# Heavy- and light-chain mutations in an antibody Fv against a bacterial GH13 N-terminal domain

## The covered surface

The binder covered a mixed surface of charged loops beside a largely nonpolar strand. The target was a glycoside hydrolase family 13 N-terminal domain-containing protein from Bacteria; this family is best known for enzymes that act on starch and related sugars. No laboratory measurement was used: the structures and the binding effects are all computed predictions.

Target sequence: MSSNVTIGSSAPLGATVQPSGVNFSVYSKNVSLVELLLFDSEDDIKPARVIALDAQKNRTYHYWHVLVPGLEPGQLYGFRATGEFNPKQGLRGRRAAVRPG

Starting antibody, heavy chain (VH) and light chain (VL): VH: QVQLVQSGGEVKKPGASVKVSCKASGYDITDDIISWVRQAPGQGLEWMGWIFPSFGATKYAQKVQGRVSMTIDTHTSTANMELRSLRSDDTAVYYCAKESRERIGGDKTWAMDVWGQGTTVTVSS VL: DVVMTQSPLSLPVTLGQPASISCRSSQSLRSSNRHNRLSWFQQRPGQSPRRLIYKGSNRDSGVPDRFSGSGSGTDFTLKISRVEAEDVGVYYCMQDYGDSYTFGGGTKVEIK

Residues are numbered sequentially along each chain. On the target, K46, R49, R80 and K88 supplied positive charge, while E35, D40, D43 and D44 supplied negative charge. Target V50, I51 and A52 formed a nonpolar strand segment between them. In the starting model, heavy-chain CDR-H1 and CDR-H2 lay over target K46, R80 and K88, CDR-H3 ran along the strand, and light-chain CDR-L1 and CDR-L3 covered target D40 to R49. Each variant below was compared with the best design so far, the template.

## CDR-H3 and CDR-L1 around target R49

The first variant combined heavy-chain D107I, in CDR-H3, with light-chain N33D, in CDR-L1. Together they gave a predicted gain, and both were carried into the template. Heavy-chain D107 had formed a salt bridge with target R49, and I107 made no steady contact. Light-chain N33 had only packed against R49, whereas D33 formed a salt bridge with it, as did heavy-chain E102. The arginine thus kept acidic partners, which may be why losing D107 was tolerated; the two mutations were not separated.

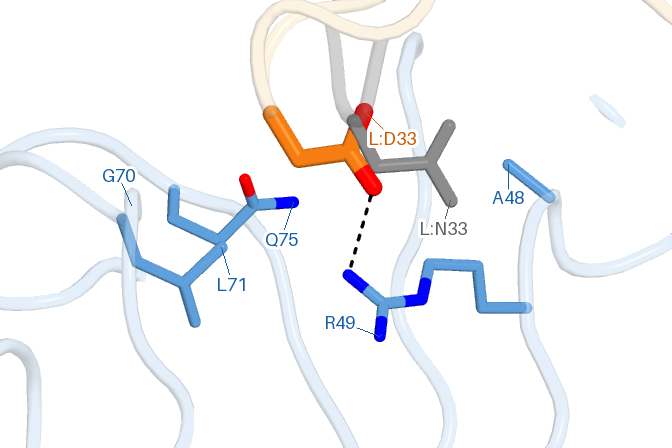
Light-chain N33D near target A48, R49, G70, L71 and Q75, with the old side chain in gray, the new one in orange and the target residues in blue. Dashes in these pictures mark polar contacts in a single prediction; the text follows the consensus of the predictions, so the two can differ.

## CDR-L3 at the D44–K46 loop and CDR-H2 at R80 and K88

Heavy-chain D28N, in CDR-H1, was paired with light-chain D99V, in CDR-L3. The predicted effect was negative, and the template stayed unchanged. Heavy-chain position 28 touched nothing steadily before or after. Light-chain D99 had packed on target D44 and I45 and hydrogen-bonded through its side chain to the backbone of I45 and K46, despite lying near the like-charged D44. V99 kept none of this, plausibly because valine's side chain cannot hydrogen-bond.

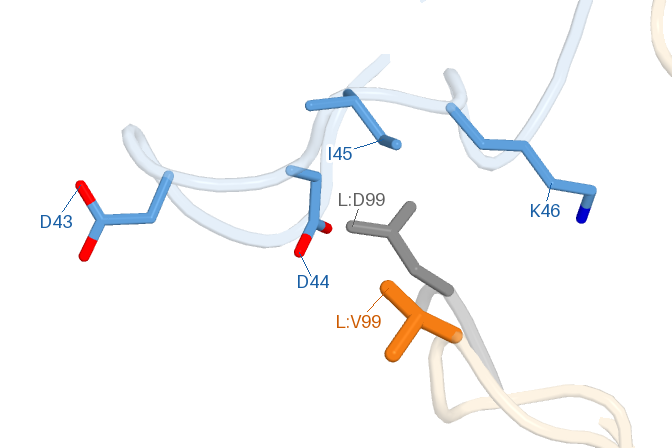
Light-chain D99V near target D43, D44, I45 and K46.

Heavy-chain S54P, in CDR-H2, came with heavy-chain R103H, in CDR-H3. No clear change was predicted, so neither mutation was kept. S54 had hydrogen-bonded to target R80 and packed on K88; P54 packed on R80 instead. Position 103 made only slight contact with either residue. Heavy-chain F55 lost its packing on R80 but gained target F39 and L91, which may have offset the lost hydrogen bond.

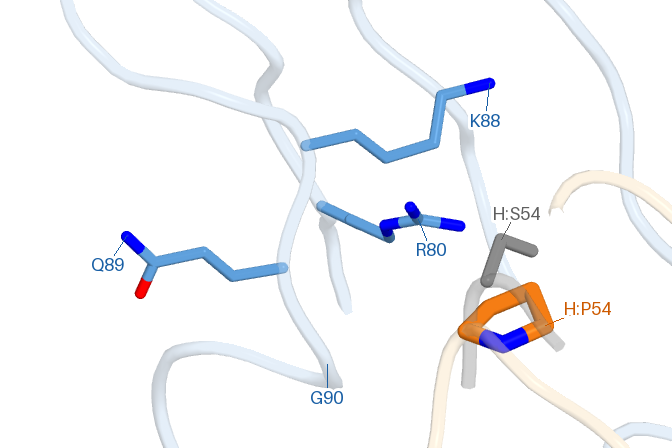
Heavy-chain S54P near target R80, K88, Q89 and G90.

The next variant carried heavy-chain F52V and S54D, both in CDR-H2, and light-chain H35Y, in CDR-L1. Its computed binding was level with the template, which was retained. D54 formed a salt bridge with target K88, but V52 lost the packing that F52 had made on K46 and P47. The binder also shifted, costing the salt bridge between heavy-chain R101 and target E35. Gains and losses may have cancelled, though the combination does not show which mutation did what.

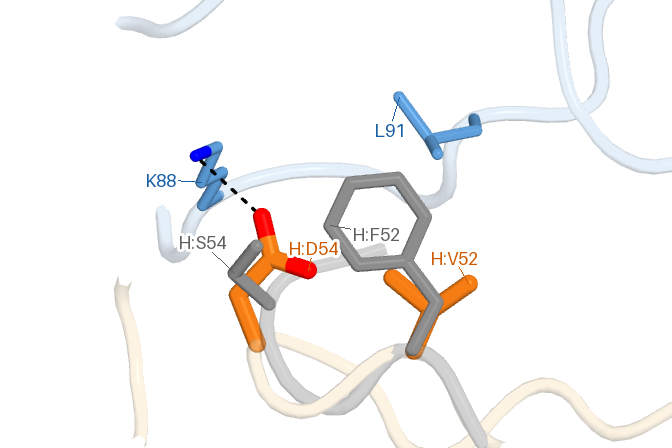
Heavy-chain S54D and F52V near target K88 and L91, with the old binder laid onto the new pose.

Light-chain D99R then stood alone. It was computed to be strongly unfavorable, and D99 remained. The aspartate's packing and its hydrogen bonds to the target loop had no dependable replacement, because the model no longer settled on a reliable placement for the binder. Arginine also reversed the charge beside target K46, a likely source of repulsion.

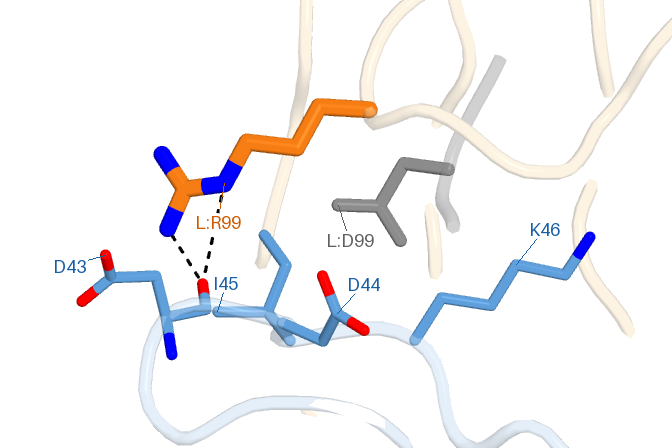
Light-chain D99R near target D43, D44, I45 and K46.

## CDR-H2, CDR-H3 and the light-chain loops

Heavy-chain W50R, in CDR-H2, was combined with heavy-chain I104Q, in CDR-H3. A large predicted loss followed, and both were dropped. In the template, W50 packed on target I45 and K46, and I104 packed on target V5, T6 and N58. The variant had no trustworthy pose from which to read new contacts. Placing arginine near K46 would be expected to exchange aromatic packing for like-charge repulsion, but the pair does not isolate that effect.

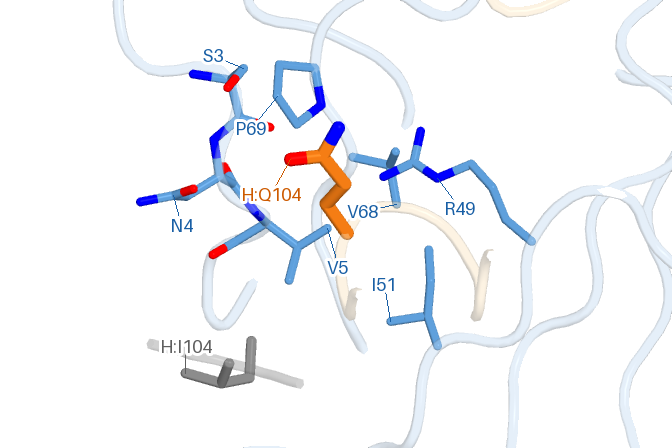
Heavy-chain I104Q near target S3, N4, V5, R49, I51, V68 and P69, with the variant laid onto the earlier design's pose.

Heavy-chain I104E was next made alone. The predicted effect was neutral, and I104 stayed in the template. E104 gave up the packing on target V5, T6 and N58 for a slight touch on S3. The binder shifted: heavy-chain R101 and E102 lost their salt bridges with target E35 and R49, while heavy-chain I107 packed on I51 and K108 paired backbone to backbone with V50. These new strand contacts may have balanced the losses.

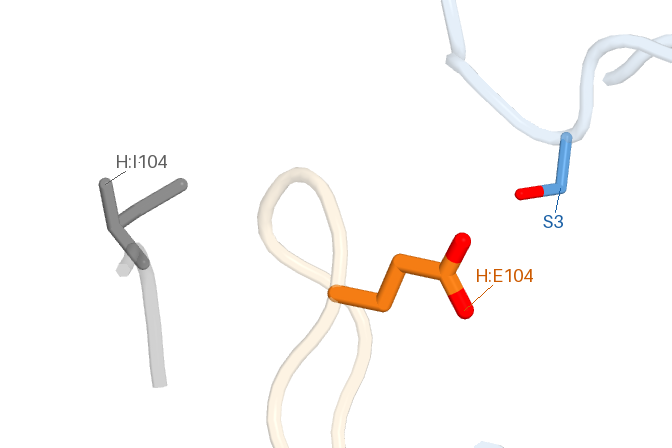
Heavy-chain I104E near target S3, with the old binder laid onto the new pose.

Light-chain R34G, in CDR-L1, removed a whole charged side chain. The computed outcome was about even, and R34 was kept. The arginine had formed a salt bridge with target E72, and glycine made no steady contact. That salt bridge therefore seems to have contributed little to predicted binding.

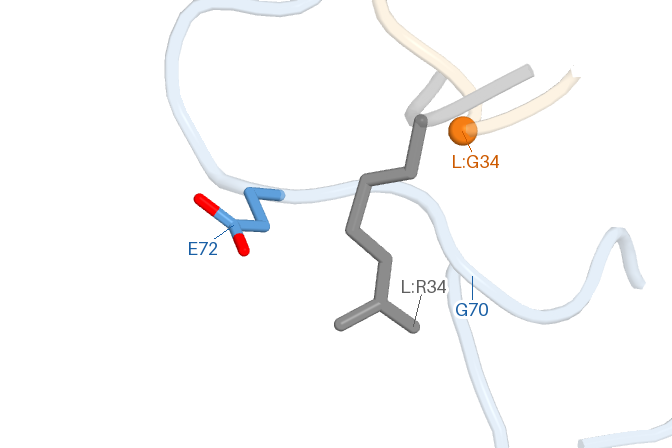
Light-chain R34G near target G70 and E72.

Light-chain D99L returned to CDR-L3. Here too a large loss was predicted, leaving the template as it was. Leucine is similar in size to aspartate but has neither its charge nor its capacity for side-chain hydrogen bonds to the backbone of target I45 and K46. The modelled complex was again too uncertain to give new contacts, so the lost polar anchoring is only the likeliest reason.

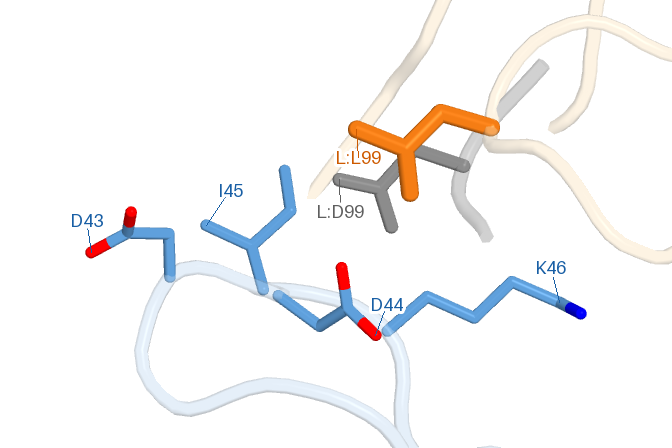
Light-chain D99L near target D43, D44, I45 and K46.

Light-chain R37E, in CDR-L1, and Y97F, in CDR-L3, were introduced together. The pair was computed to be highly unfavorable and was not adopted. R37 had packed on target A48 and hydrogen-bonded through its side chain to the A48 backbone; Y97 had packed on target D40. No reliable pose replaced them. Glutamate reversed a charge and phenylalanine removed only a hydroxyl, but the responsibility cannot be divided between them.

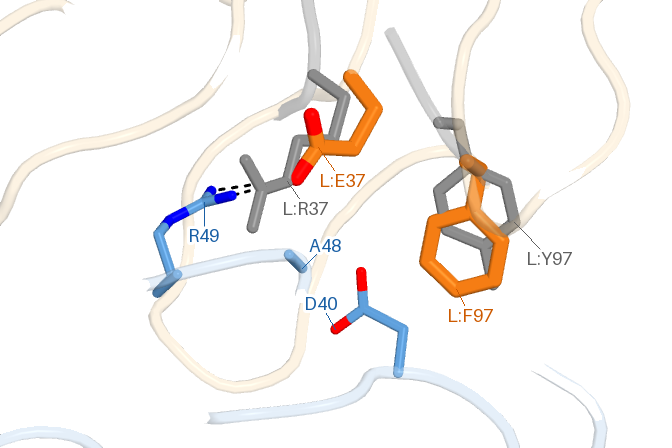
Light-chain R37E and Y97F near target D40, A48 and R49.

## CDR-H2 at R80 and K88, with CDR-H3 nearby

Heavy-chain S54D now appeared without companions. It brought a predicted gain and became part of the template. Serine's hydrogen bond to target R80 and packing on K88 gave way to salt bridges with both residues, joined by a backbone hydrogen bond from position 54 to R80. An acid between two basic residues is a natural charge match. The gain came even though heavy-chain F52 lost its packing on P47 and E102 lost backbone pairing with V50 and A52.

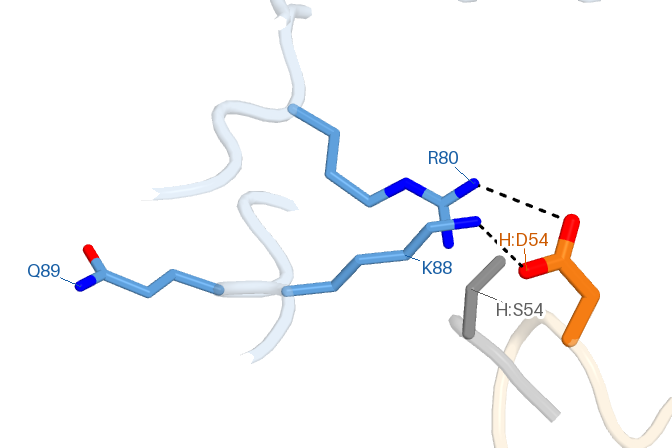
Heavy-chain S54D near target R80, K88 and Q89.

Heavy-chain F52Y and A57Q, in CDR-H2, were joined by light-chain D99H. The predicted effect was strongly negative, and all three were discarded. F52 had packed on target K46, A57 had only grazed I45, and D99 had held the D44–K46 loop by packing and hydrogen bonds. No dependable pose emerged. Loss of the aspartate's negative charge near K46 may have contributed, but the three changes were not separated.

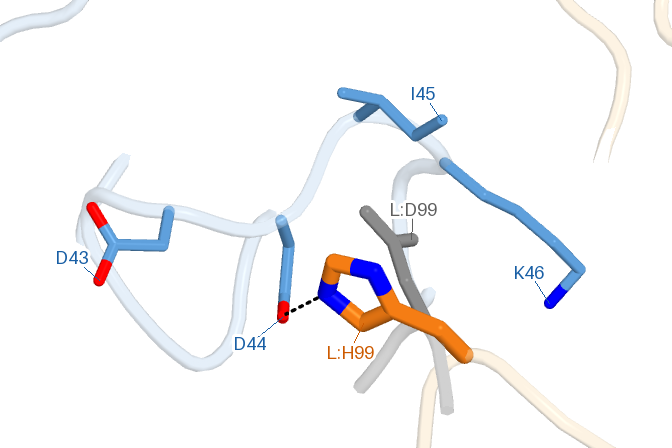
Light-chain D99H near target D43, D44, I45 and K46.

Heavy-chain I104E was made again, this time with light-chain N58T, in CDR-L2. The combination was computed to be favorable, and both mutations entered the template. In this template, I104 had made only slight contact with target S3 and N4, and E104 was similarly peripheral, near S3 and R49. Light-chain position 58 had no steady contact with either residue. The contacts do not account for the improvement.

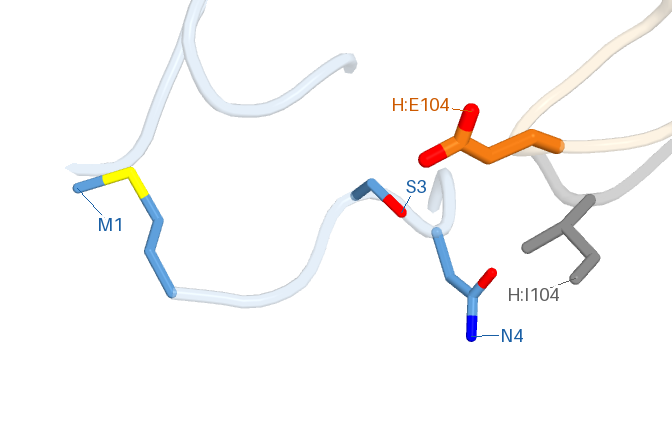
Heavy-chain I104E near target M1, S3 and N4.

Heavy-chain D54K reversed the charge at the CDR-H2 position. It produced a large predicted loss, so D54 was retained. The salt bridges from D54 to target R80 and K88 disappeared. K54 formed one with target E35 instead, but it lay close to the like-charged R80, and the binder shifted. Repulsion from this basic part of the target is the probable reason.

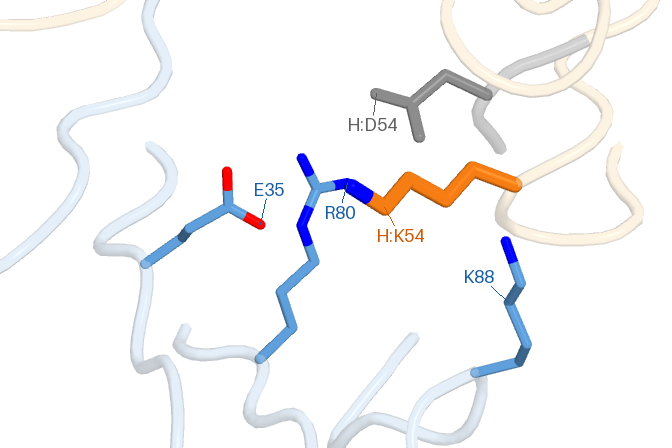
Heavy-chain D54K near target E35, R80 and K88.

## CDR-H3 along the target strand and CDR-L1 at D40

Heavy-chain G105F, in CDR-H3, was grouped with light-chain S31V and R37H, both in CDR-L1. A severe drop in binding was predicted, and the template did not change. F105 kept the backbone hydrogen bond to target R49 and added packing on N4. On the light chain, however, V31 could only pack on target D40, where S31 had hydrogen-bonded, and S32 also lost its hydrogen bonds to D40. The weakened polar contact there may matter, but no single mutation can be blamed.

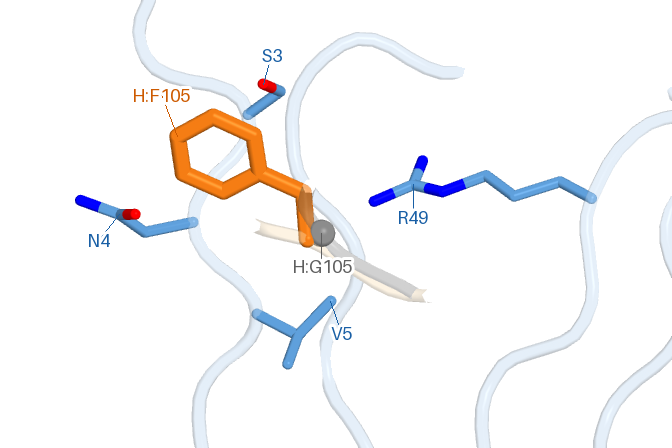
Heavy-chain G105F near target S3, N4, V5 and R49.

Heavy-chain I107V was combined with light-chain Y97N. This variant, too, was computed to be far less favorable than the template. I107 had paired backbone to backbone with target V50, and light-chain Y97 had packed on D40. The variant gave no secure pose. Valine is only slightly smaller than isoleucine, whereas asparagine removes an aromatic ring, so the light-chain change is the more drastic one, but its share of the loss remains unknown.

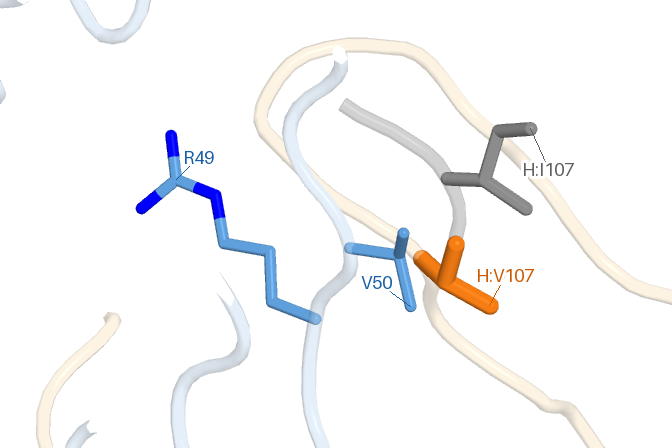
Heavy-chain I107V near target R49 and V50, with the variant laid onto the earlier design's pose.

Heavy-chain F55Y, in CDR-H2, was made with G106Q and K108I, in CDR-H3. The predicted effect was positive, and all three joined the template. Y55 preserved the packing on target L37, P47 and R80. Q106 packed on V5, paired backbone to backbone with A52, and used its side chain to hydrogen-bond to N58 and the A52 backbone. I108 packed on V50 and paired with its backbone, whereas K108 had sat near the like-charged R49. Better polar and nonpolar matching along the strand probably helped, without showing which mutation mattered most.

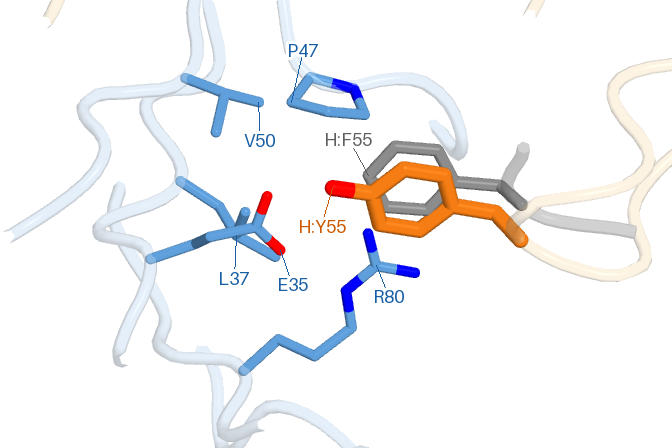
Heavy-chain F55Y near target E35, L37, P47, V50 and R80.

Heavy-chain I107P was paired with light-chain S31K. Their computed effect was heavily unfavorable, and neither was accepted. K31 formed a salt bridge with target D40, but P107 kept only the packing on R49, losing N4 and V5. Neighboring heavy-chain Q106 lost its packing on V5 and its hydrogen bonds to A52. Proline's rigid backbone may have disturbed CDR-H3, although the shared change leaves this uncertain.

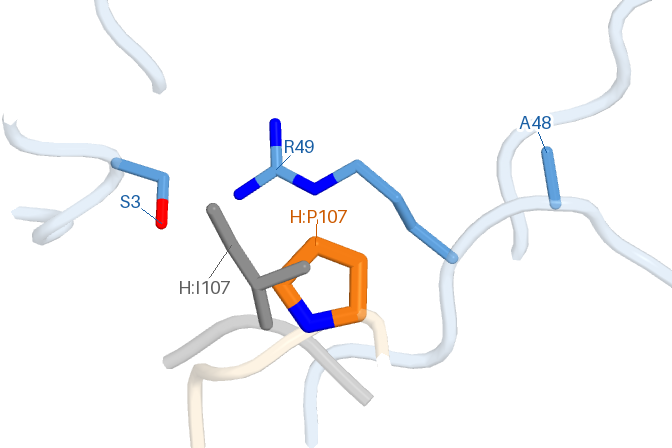
Heavy-chain I107P near target S3, A48 and R49, with the old binder laid onto the new pose.

## The resulting design

The best design carried heavy-chain S54D, F55Y, I104E, G106Q, D107I and K108I, with light-chain N33D and N58T. Its predicted gain over the starting antibody was large, and its interface was modelled with confidence.

Best design, heavy and light chains: VH: QVQLVQSGGEVKKPGASVKVSCKASGYDITDDIISWVRQAPGQGLEWMGWIFPDYGATKYAQKVQGRVSMTIDTHTSTANMELRSLRSDDTAVYYCAKESREREGQIITWAMDVWGQGTTVTVSS VL: DVVMTQSPLSLPVTLGQPASISCRSSQSLRSSDRHNRLSWFQQRPGQSPRRLIYKGSTRDSGVPDRFSGSGSGTDFTLKISRVEAEDVGVYYCMQDYGDSYTFGGGTKVEIK

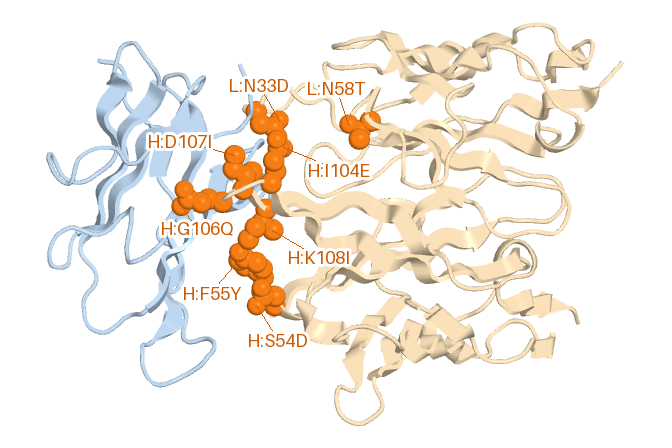
The whole final complex, with the target in pale blue, the binder in pale orange and the side chains that differ from the start as orange spheres.

## What this target wants from a binder

The predictions favored an acid at light-chain position 99. Aspartate there held the target D44–K46 loop; leucine and arginine each brought a large loss alone, and valine and histidine lost in combinations. They also favored an acid at heavy-chain position 54, facing target R80 and K88. Aspartate gained alone and lysine lost heavily, while proline, in company, was roughly neutral.

Target K46 was covered by nonpolar and aromatic side chains, including heavy-chain W50 and F52 and light-chain Y101. Replacing W50 with arginine coincided with a large loss, so positive charge there looks unwise, though not proven so. Along target V50 to A52, the favored CDR-H3 offered a hydrogen-bonding glutamine at 106 and isoleucines at 107 and 108. Their individual shares are unresolved, but both replacements of I107 accompanied large losses.

Near target D40, light-chain S31 and Y97 are best left alone: every change to them came with a large loss, always in company. The same caution applies to light-chain R37. Light-chain D33 suits target R49 by charge, although its benefit was never isolated. Light-chain R34 and heavy-chain position 104 appeared more tolerant. Above all, the predictions advise against placing positive charge at heavy-chain 54 or light-chain 99, or giving up the aspartate's polar contacts at the latter.